# Reading an antibody interface on a DUF302 protein

The target is a bacterial DUF302 domain-containing protein, or one domain of it. Its site combines a helical face with neighbouring strands and loops.

Target sequence: MNQLYVREAQGSVDVTGLRLEAAVQAHKFGVIGVIDLKGKMAEKGVAFDNECRIFEVCNPVRAKQVLTKDMRIATALPCRIAVYEEGGKVKVATLLPTETLRLFAVPELEPVAQEIETEIKAMIDEATRG

Starting antibody Fv: VH: EVQLQESGPSLVKPSQTLSLTCSVTGDFMGPSLISWIRKFPGNKLEYMGYISSLGRIYYHPSLKSRISITRDTSKNQYYLQLNSVTTEDTATYYCARAFFEYWGQGTSVTVSS VL: DIVLTQSPATLSVTPGDSVSLSCRASQSVGNNLHWYQQKSHESPRLLIKYARTLGSGIPSRFSGSGSGTDFTLSINSVETEDFGMYFCQQVYDVSLTFGGGTKLEIK

A model of the two together, with the target as the first chain:
Amino acid sequence: MNQLYVREAQGSVDVTGLRLEAAVQAHKFGVIGVIDLKGKMAEKGVAFDNECRIFEVCNPVRAKQVLTKDMRIATALPCRIAVYEEGGKVKVATLLPTETLRLFAVPELEPVAQEIETEIKAMIDEATRG
Amino acid sequence: EVQLQESGPSLVKPSQTLSLTCSVTGDFMGPSLISWIRKFPGNKLEYMGYISSLGRIYYHPSLKSRISITRDTSKNQYYLQLNSVTTEDTATYYCARAFFEYWGQGTSVTVSS
Amino acid sequence: DIVLTQSPATLSVTPGDSVSLSCRASQSVGNNLHWYQQKSHESPRLLIKYARTLGSGIPSRFSGSGSGTDFTLSINSVETEDFGMYFCQQVYDVSLTFGGGTKLEIK
């Protein structure tokens, strides 16, 4: 039904990003990349009004668990959390890990996917709650 | 347990560069988001800037011409440099982690001839 | 930059009193305001997050209220360990500005 987890943030994209980085590390994940889409488009002469940043987050133990079962899952890694402006609001969203991993039809990974999903939702909640 | 410890000289002469180190204890996935804050005589706090997990830097505009924040990820150490100091840079300097949840104990720096 | 004005600058009280400390922002910050306590010779301690959420391990005699531009830190029945400095901080934009502080001292 709904493959996304979406929450409204209380502050700017910049500060929400800082909160998210702190939450990711508190959950023993690392931030391994941040993609500033508005900035990247501007570098190429494409104007875009809304801030949009993609945080790539990873836990190596979790990555090993899923890749050991099916290396094709690398196409869905790392987990990505977007912080963006929409309708005058700041939002934080992710594709649900349980939905993403289901695409590979490896049902024994469902418990791992649910654990990852629980942690990612908690990170987003910590980054957005007032 | 996470610990932060600031270190550096307690006395710096005017016009010199103040250099401080924040040593972070803990085994994290990658470098930390570290903020630098100072407290002046008279108990006024000033946010100085940050370095993010992937090295994005923010400097408060009032300091932008003089401040440098860097790190050595292999040592889990974070550095603050403040150039061309004056007596008005006399303060206790702190580093903080996890969006101000954890603070170092602070290091006092006096700028005097 | 967003300026935070704290009042009063100093508040003298007897243990057992209840007090309120004010922080006023130069523009709306929503609920993006933190409160810190700093005792003599200690580092700042996060008391209140996002206007009203207690920080980890903070006693329930502390509470926060307000939104937008006007914020209050309340201490119900001040204890002797509560004396020290109190600061507000806006966490709305990256300048992350602090207020000038309120000194809570024994009368």
């Amino acid at each position: 039904m709904n493959q996304l987890y979406v929450r409204e943030a209380q502050g700017s994209v910049d500060v929400t990003g800082l909160r998210l980085e702190a939450a990711v590390q508190a959950h023993k994940f690392g931030v391994i990349g941040v993609i500033d889409l508005k900035g990247k488009m501007a570098e190429k002469g494409v104007a875009f009004d809304n801030e949009c940043r993609i945080f790539e987050v990873c836990n190596p133990v979790r990555a090993k668990q899923v890749l050991t079962k099916d290396m094709r899952i690398a196409t869905a890694l790392p987990c990505r959390i977007a912080v963006y402006e929409e309708g005058g609001k700041v939002k934080v969203a992710t594709l649900l890990p349980t939905e993403t991993l289901r695409l590979f039809a490896v049902p024994e990974l469902e418990p791992v996917a649910q654990e990852i999903e629980t942690e990612i939702k908690a990170m987003i909640d910590e980054a957005t709650r007032g | 347990e996470v610990q932060l410890q600031e270190s550096g000289p307690s006395l710096v002469k005017p016009s010199q560069t103040l250099s401080l180190t924040c040593s972070v204890t803990g085994d994290f996935m990658g470098p930390s988001l570290i903020s630098w804050i100072r407290k002046f005589p008279g108990n006024k706090l000033e946010y100085m800037g940050y370095i993010s997990s992937l090295g994005r830097i923010y400097y408060h505009p009032s300091l932008k011409s003089r401040i440098s924040i860097t790190r050595d990820t292999s040592k889990n150490q974070y550095y603050l440099q403040l150039n061309s100091v004056t007596t008005e840079d006399t303060a206790t300097y702190y580093c903080a982690r996890a969006f101000f949840e954890y603070w170092g104990q602070g290091t006092s720096v006096t700028v005097s001839s | 930059d967003i300026v935070l004005t704290q009042s009063p600058a100093t508040l003298s009280v007897t243990p057992g009193d209840s007090v309120s400390l004010s922080c006023r922002a130069s523009q709306s910050v929503g609920n993006n305001l933190h409160w810190y306590q700093q005792k003599s010779h200690e580092s700042p301690r996060l008391l209140i997050k996002y206007a009203r959420t207690l920080g980890s391990g903070i006693p329930s005699r502390f509470s926060g209220s307000g939104s937008g531009t006007d914020f209050t830190l309340s201490i119900n029945s001040v204890e002797t360990e509560d004396f020290g400095m109190y600061f507000c901080q806006q966490v709305y934009d990256v300048s992350l500005t602090f207020g000038g502080g309120t000194k809570l001292e024994i009368k």

Binder residues are labelled HC (heavy chain) or LC (light chain), and unlabelled residues are the target's. Numbering is sequential along each chain. Each variant is compared with the parent, the best design so far. All structures and outcomes are computed predictions, and real binding may differ.

## 1. HC G30L/P31V

Problem: HC Gly30 and HC Pro31, in CDR-H1, make backbone hydrogen bonds to Gln25. What is the expected effect of G30L/P31V?

Solution: Binding is likely much impaired, and no reliable pose emerges. Glycine and proline have unusual backbone preferences, so replacing both may reshape the loop.

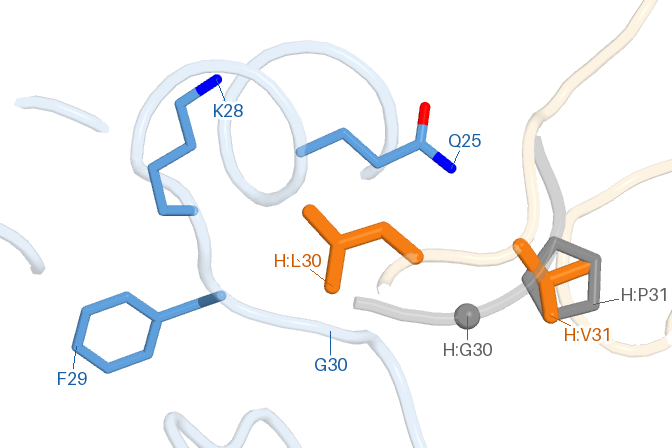
HC G30L/P31V near target Gln25 and Phe29, with old side chains gray, new ones orange and target residues blue. The close-ups each come from a single predicted structure, whose polar contacts are dashed; a bond that most other predictions lack is treated as absent in the text.

## 2. HC Y50E/R56D

Problem: In CDR-H2, HC Tyr50 lies against Leu18, and HC Arg56 sits near the like-charged Arg53. Is Y50E/R56D predicted to bind more tightly?

Solution: No; predicted binding is far weaker, with no dependable placement. A carboxylate against leucine may cost more than relieving the repulsion gains, though neither mutation is isolated.

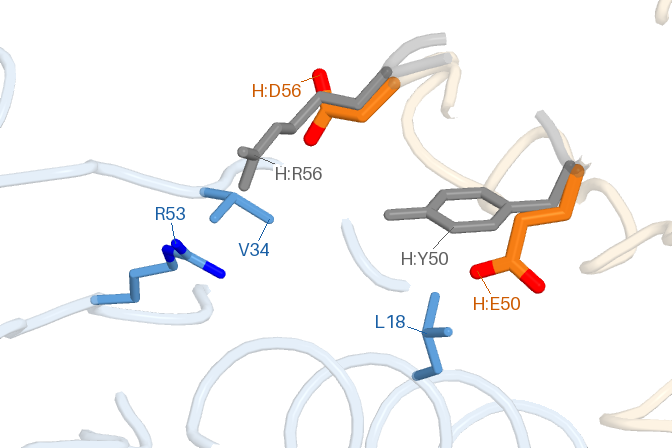
HC Y50E/R56D laid onto the parent's pose, with target Leu18, Val34 and Arg53.

## 3. HC G30F

Problem: HC Gly30 reaches Gln25 through its backbone. G30F: keep or toss?

Solution: Either; predicted binding is about the same, so the parent stays. The ring meets Phe29, Gly30, Ile32 and Pro60, but HC Met29 leaves Phe29 and HC Arg97 loses its hydrogen bond to Gln25. Gains and losses apparently cancel, and bulk at this position seems unlikely to explain variant 1 alone.

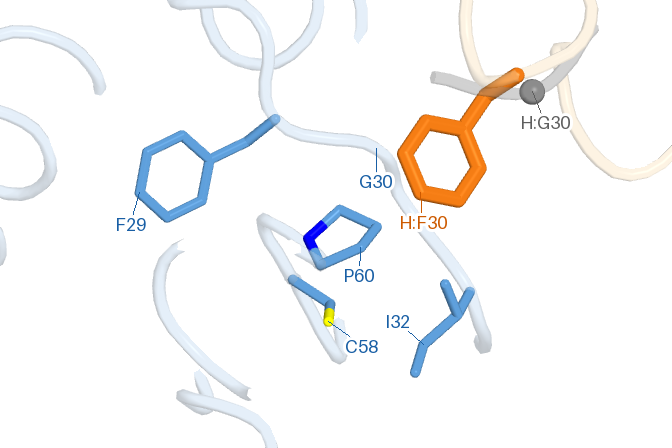
HC G30F with target Phe29, Gly30, Ile32 and Pro60.

## 4. HC R56E/E101Y

Problem: HC Arg56 faces Arg53, while HC Glu101, in CDR-H3, has no lasting contact. How should R56E/E101Y compare with the parent?

Solution: Binding is likely improved, and this becomes the parent. HC Glu56 forms a salt bridge with Arg53, and HC Tyr101 rests on Ala26 and hydrogen-bonds to Glu126. The pose shifts, passing hydrogen bonds with Gln25 from HC Gly30 and HC Pro31 to HC Leu33 and HC Ser53. Both the charge reversal and the added ring plausibly help, but their shares are unknown.

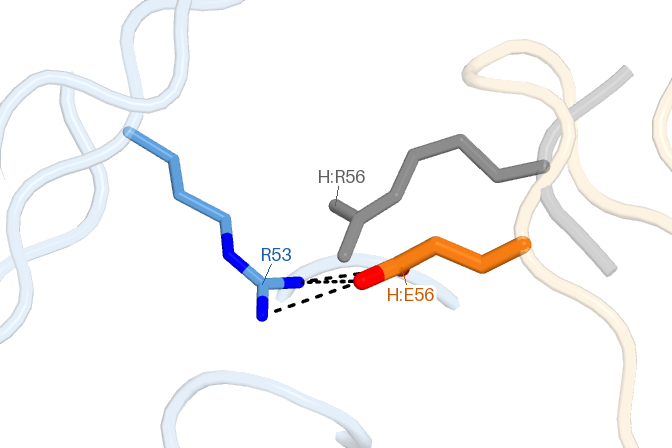
HC R56E with target Arg53.

## 5. LC K49N

Problem: The framework residue LC Lys49 now forms a salt bridge with Glu126. Does K49N tighten modelled binding?

Solution: No; modelled binding is much weaker, and the pose becomes uncertain. Asparagine is shorter and neutral, so it probably cannot replace that ion pair.

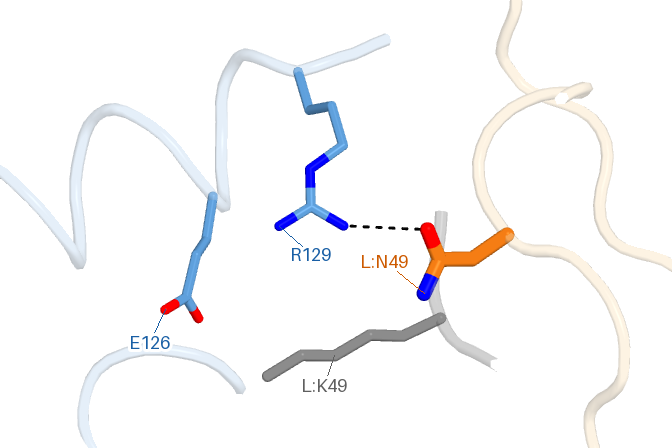
LC K49N with target Glu126 and Arg129.

## 6. HC E56S/F99N

Problem: HC Glu56 pairs with Arg53, and HC Phe99, in CDR-H3, covers Leu18, Arg19 and Ala22. Keep or toss E56S/F99N?

Solution: Toss; predicted binding falls sharply, leaving no trustworthy pose. A charge and a hydrophobic ring disappear together, and either loss could be responsible.

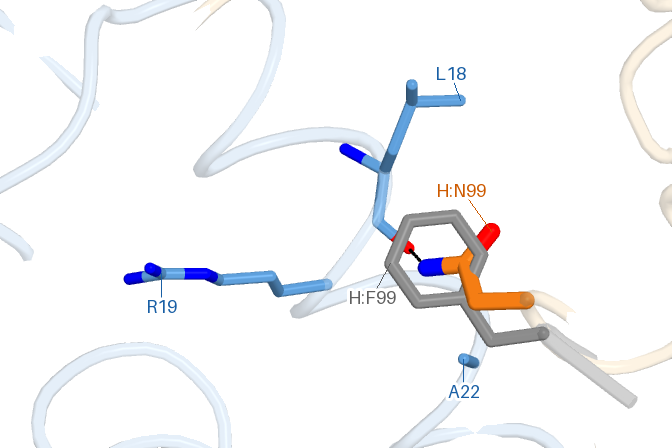
HC F99N with target Leu18, Arg19 and Ala22.

## 7. LC N32F

Problem: LC Asn32, in CDR-L1, hydrogen-bonds to Arg19. What outcome is expected for N32F?

Solution: Binding likely improves, giving a new parent. The ring touches Arg19, Ala127, Arg129 and Gly130, while HC Tyr101 loses its hydrogen bond to Glu126. Arginine offers an aliphatic stem and a flat cationic tip, both good partners for a ring, and this broad contact seems to outweigh the lost polar ones.

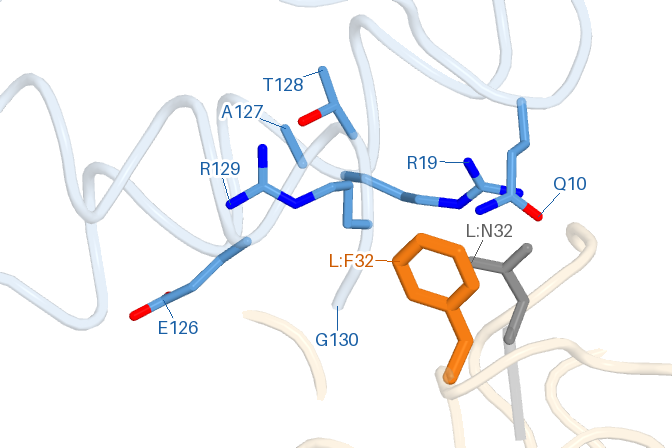
LC N32F with target Arg19, Ala127, Arg129 and Gly130.

## 8. HC A98N with LC D93T

Problem: HC Ala98, in CDR-H3, nestles against Ala22, Gln25 and Ala26; LC Asp93, in CDR-L3, grazes Val15. Is A98N/D93T expected to bind more tightly?

Solution: No; expected binding is far weaker. HC Asn98 retains only Ala22, and HC Leu33 and HC Ser53 lose their hydrogen bonds to Gln25. LC Thr93 still only brushes Val15, so crowding by asparagine is the likelier, though unproven, cause.

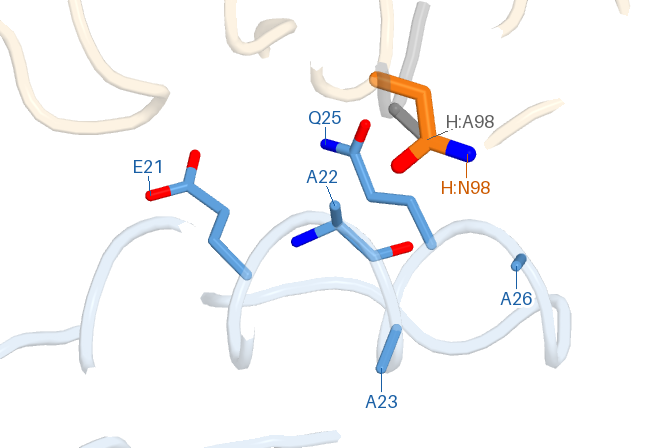
HC A98N with target Ala22, Gln25 and Ala26.

## 9. HC R97F

Problem: HC Arg97, in CDR-H3, lies along Gln25. R97F: keep or toss?

Solution: Toss; predicted binding worsens greatly. Phenylalanine still touches Gln25, but HC Ala98 no longer does, and HC Tyr102 loses its hydrogen bond to the Ala26 backbone. A rigid ring may unsettle the loop.

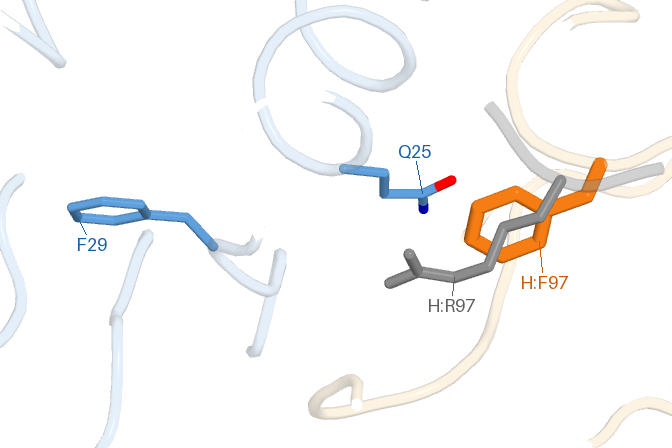
HC R97F with target Gln25 and Phe29.

## 10. HC R97H

Problem: Consider again HC Arg97, against Gln25. What is the expected effect of R97H?

Solution: Binding is likely much impaired. Histidine also reaches Gln25, but HC Ala98 loses both Ala22 and Gln25. Neither ring substitutes for arginine, suggesting that its length, flexibility or charge helps seat CDR-H3.

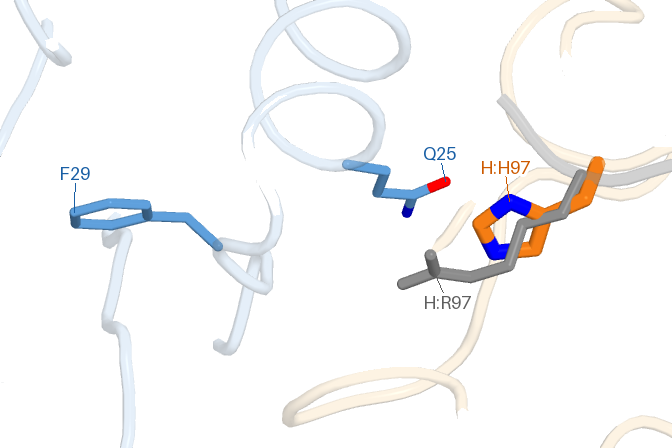
HC R97H with target Gln25 and Phe29.

## 11. HC S32R/Y101K

Problem: HC Ser32, in CDR-H1, skims Gln25, and HC Tyr101 rests on Ala26. Does S32R/Y101K strengthen predicted binding?

Solution: No; predicted binding is much weaker. HC Arg32 remains marginal, HC Lys101 finds no steady partner, and the Gln25 hydrogen bonds from HC Leu33 and HC Ser53 disappear. Losing the ring may hurt, as may accommodating the arginine.

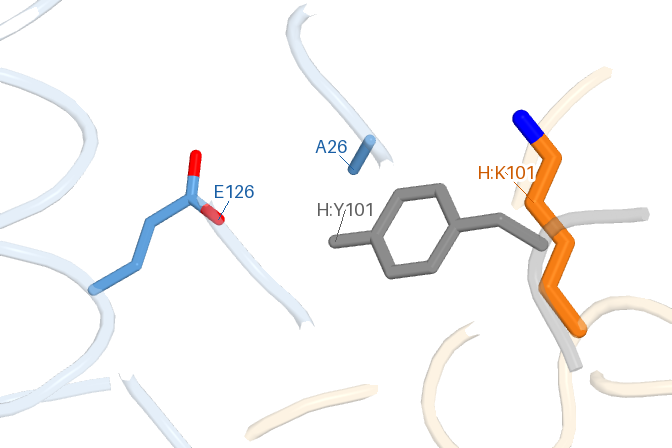
HC Y101K with target Ala26 and Glu126.

## 12. HC L54Q with LC V91L

Problem: HC Leu54, in CDR-H2, touches Val34, while LC Val91, in CDR-L3, scarcely reaches Arg19. Keep or toss L54Q/V91L?

Solution: Keep; predicted binding improves, and this becomes the parent. HC Gln54 spans Gly33 and Val34, LC Leu91 makes a backbone hydrogen bond to Arg19, and LC Phe32 gains Gln10, although HC Ser53 lets go of Gln25 and Val31. Glutamine may suit an exposed strand and leucine may reposition its loop, but neither earns sole credit.

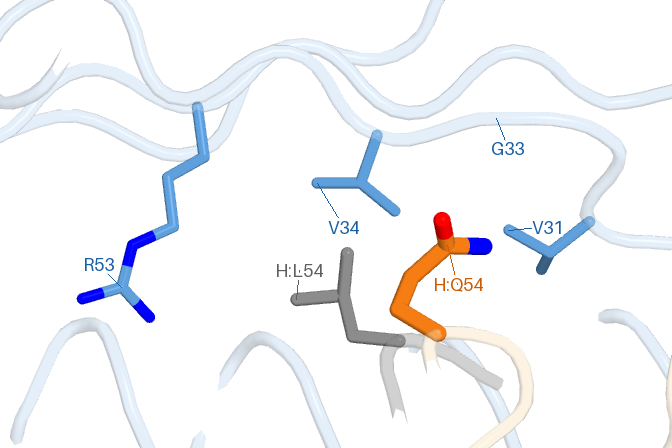
HC L54Q with target Gly33 and Val34.

## 13. HC L33V/S53N

Problem: HC Leu33, in CDR-H1, contacts Glu21 and Ala22, with a backbone hydrogen bond to Gln25. HC Ser53, in CDR-H2, hydrogen-bonds to Glu21. What should we expect from L33V/S53N?

Solution: Binding is likely far weaker. HC Val33 touches Leu18 and Glu21, HC Asn53 bonds to the Val31 backbone instead, and HC Arg97 leaves Gln25. The new strand contact apparently cannot repay the lost hydrogen bonds to the helix.

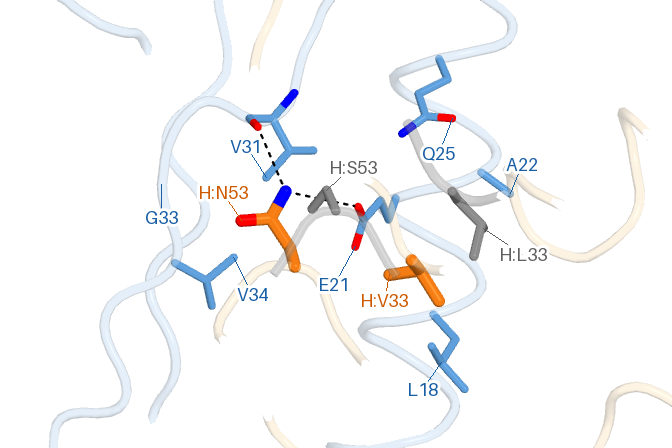
HC L33V/S53N with target Leu18, Glu21, Gln25 and Val31.

## 14. LC F32V

Problem: LC Phe32 contacts Gln10, Arg19, Ala127 and Arg129. Is F32V predicted to bind more tightly?

Solution: No; predicted binding drops steeply. Valine retains only Arg19, and new hydrogen bonds from LC Asn31 and LC Tyr50 do not compensate. Alongside N32F, this suggests that the position rewards a broad ring more than hydrophobicity alone.

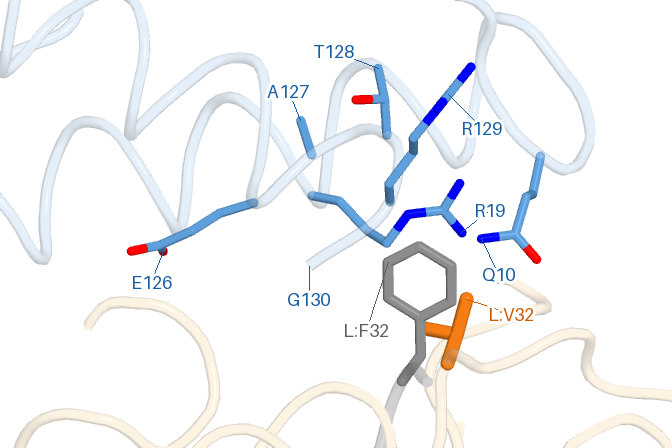
LC F32V with target Gln10, Arg19, Ala127 and Arg129.

## What this target wants

The best design is variant 12, carrying HC L54Q/R56E/E101Y and LC N32F/V91L. It has a confidently modelled interface and is predicted to bind far better than the starting antibody.

Final sequence: VH: EVQLQESGPSLVKPSQTLSLTCSVTGDFMGPSLISWIRKFPGNKLEYMGYISSQGEIYYHPSLKSRISITRDTSKNQYYLQLNSVTTEDTATYYCARAFFYYWGQGTSVTVSS VL: DIVLTQSPATLSVTPGDSVSLSCRASQSVGNFLHWYQQKSHESPRLLIKYARTLGSGIPSRFSGSGSGTDFTLSINSVETEDFGMYFCQQLYDVSLTFGGGTKLEIK

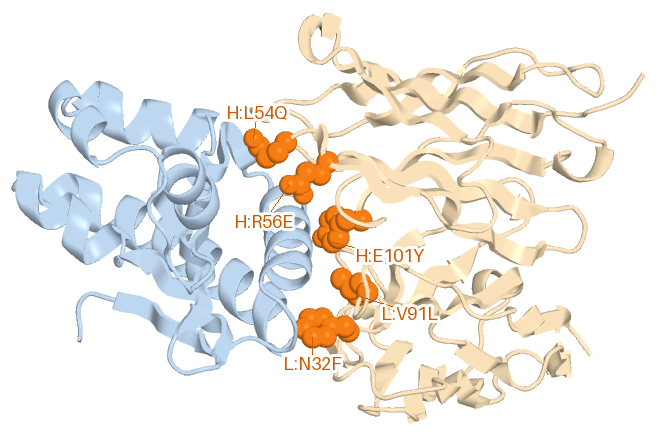
The final complex, with the target pale blue, the binder pale orange and side chains that differ from the start as orange spheres.

The predictions favor close coverage of the helix from Leu18 to Ala26: aromatics at HC Tyr50, HC Phe99 and HC Tyr101, a small residue at HC Ala98, and leucine at HC Leu33. HC Ser53 supplies hydrogen bonds to Glu21, HC Gln54 covers the adjacent strand, and LC Leu91 meets Arg19 through its backbone. Most of these preferences rest on paired mutations.

Single mutations give firmer support to a broad ring at LC Phe32, arginine at HC Arg97 and lysine at LC Lys49. An acid at HC Glu56 also appears favorable, although neither its salt bridge nor that of LC Lys49 is among the final model's steady contacts.

The predictions discourage trading interface aromatics for small or charged residues, putting rings in place of HC Arg97, and adding contacts at the expense of those around Glu21, Ala22 and Gln25.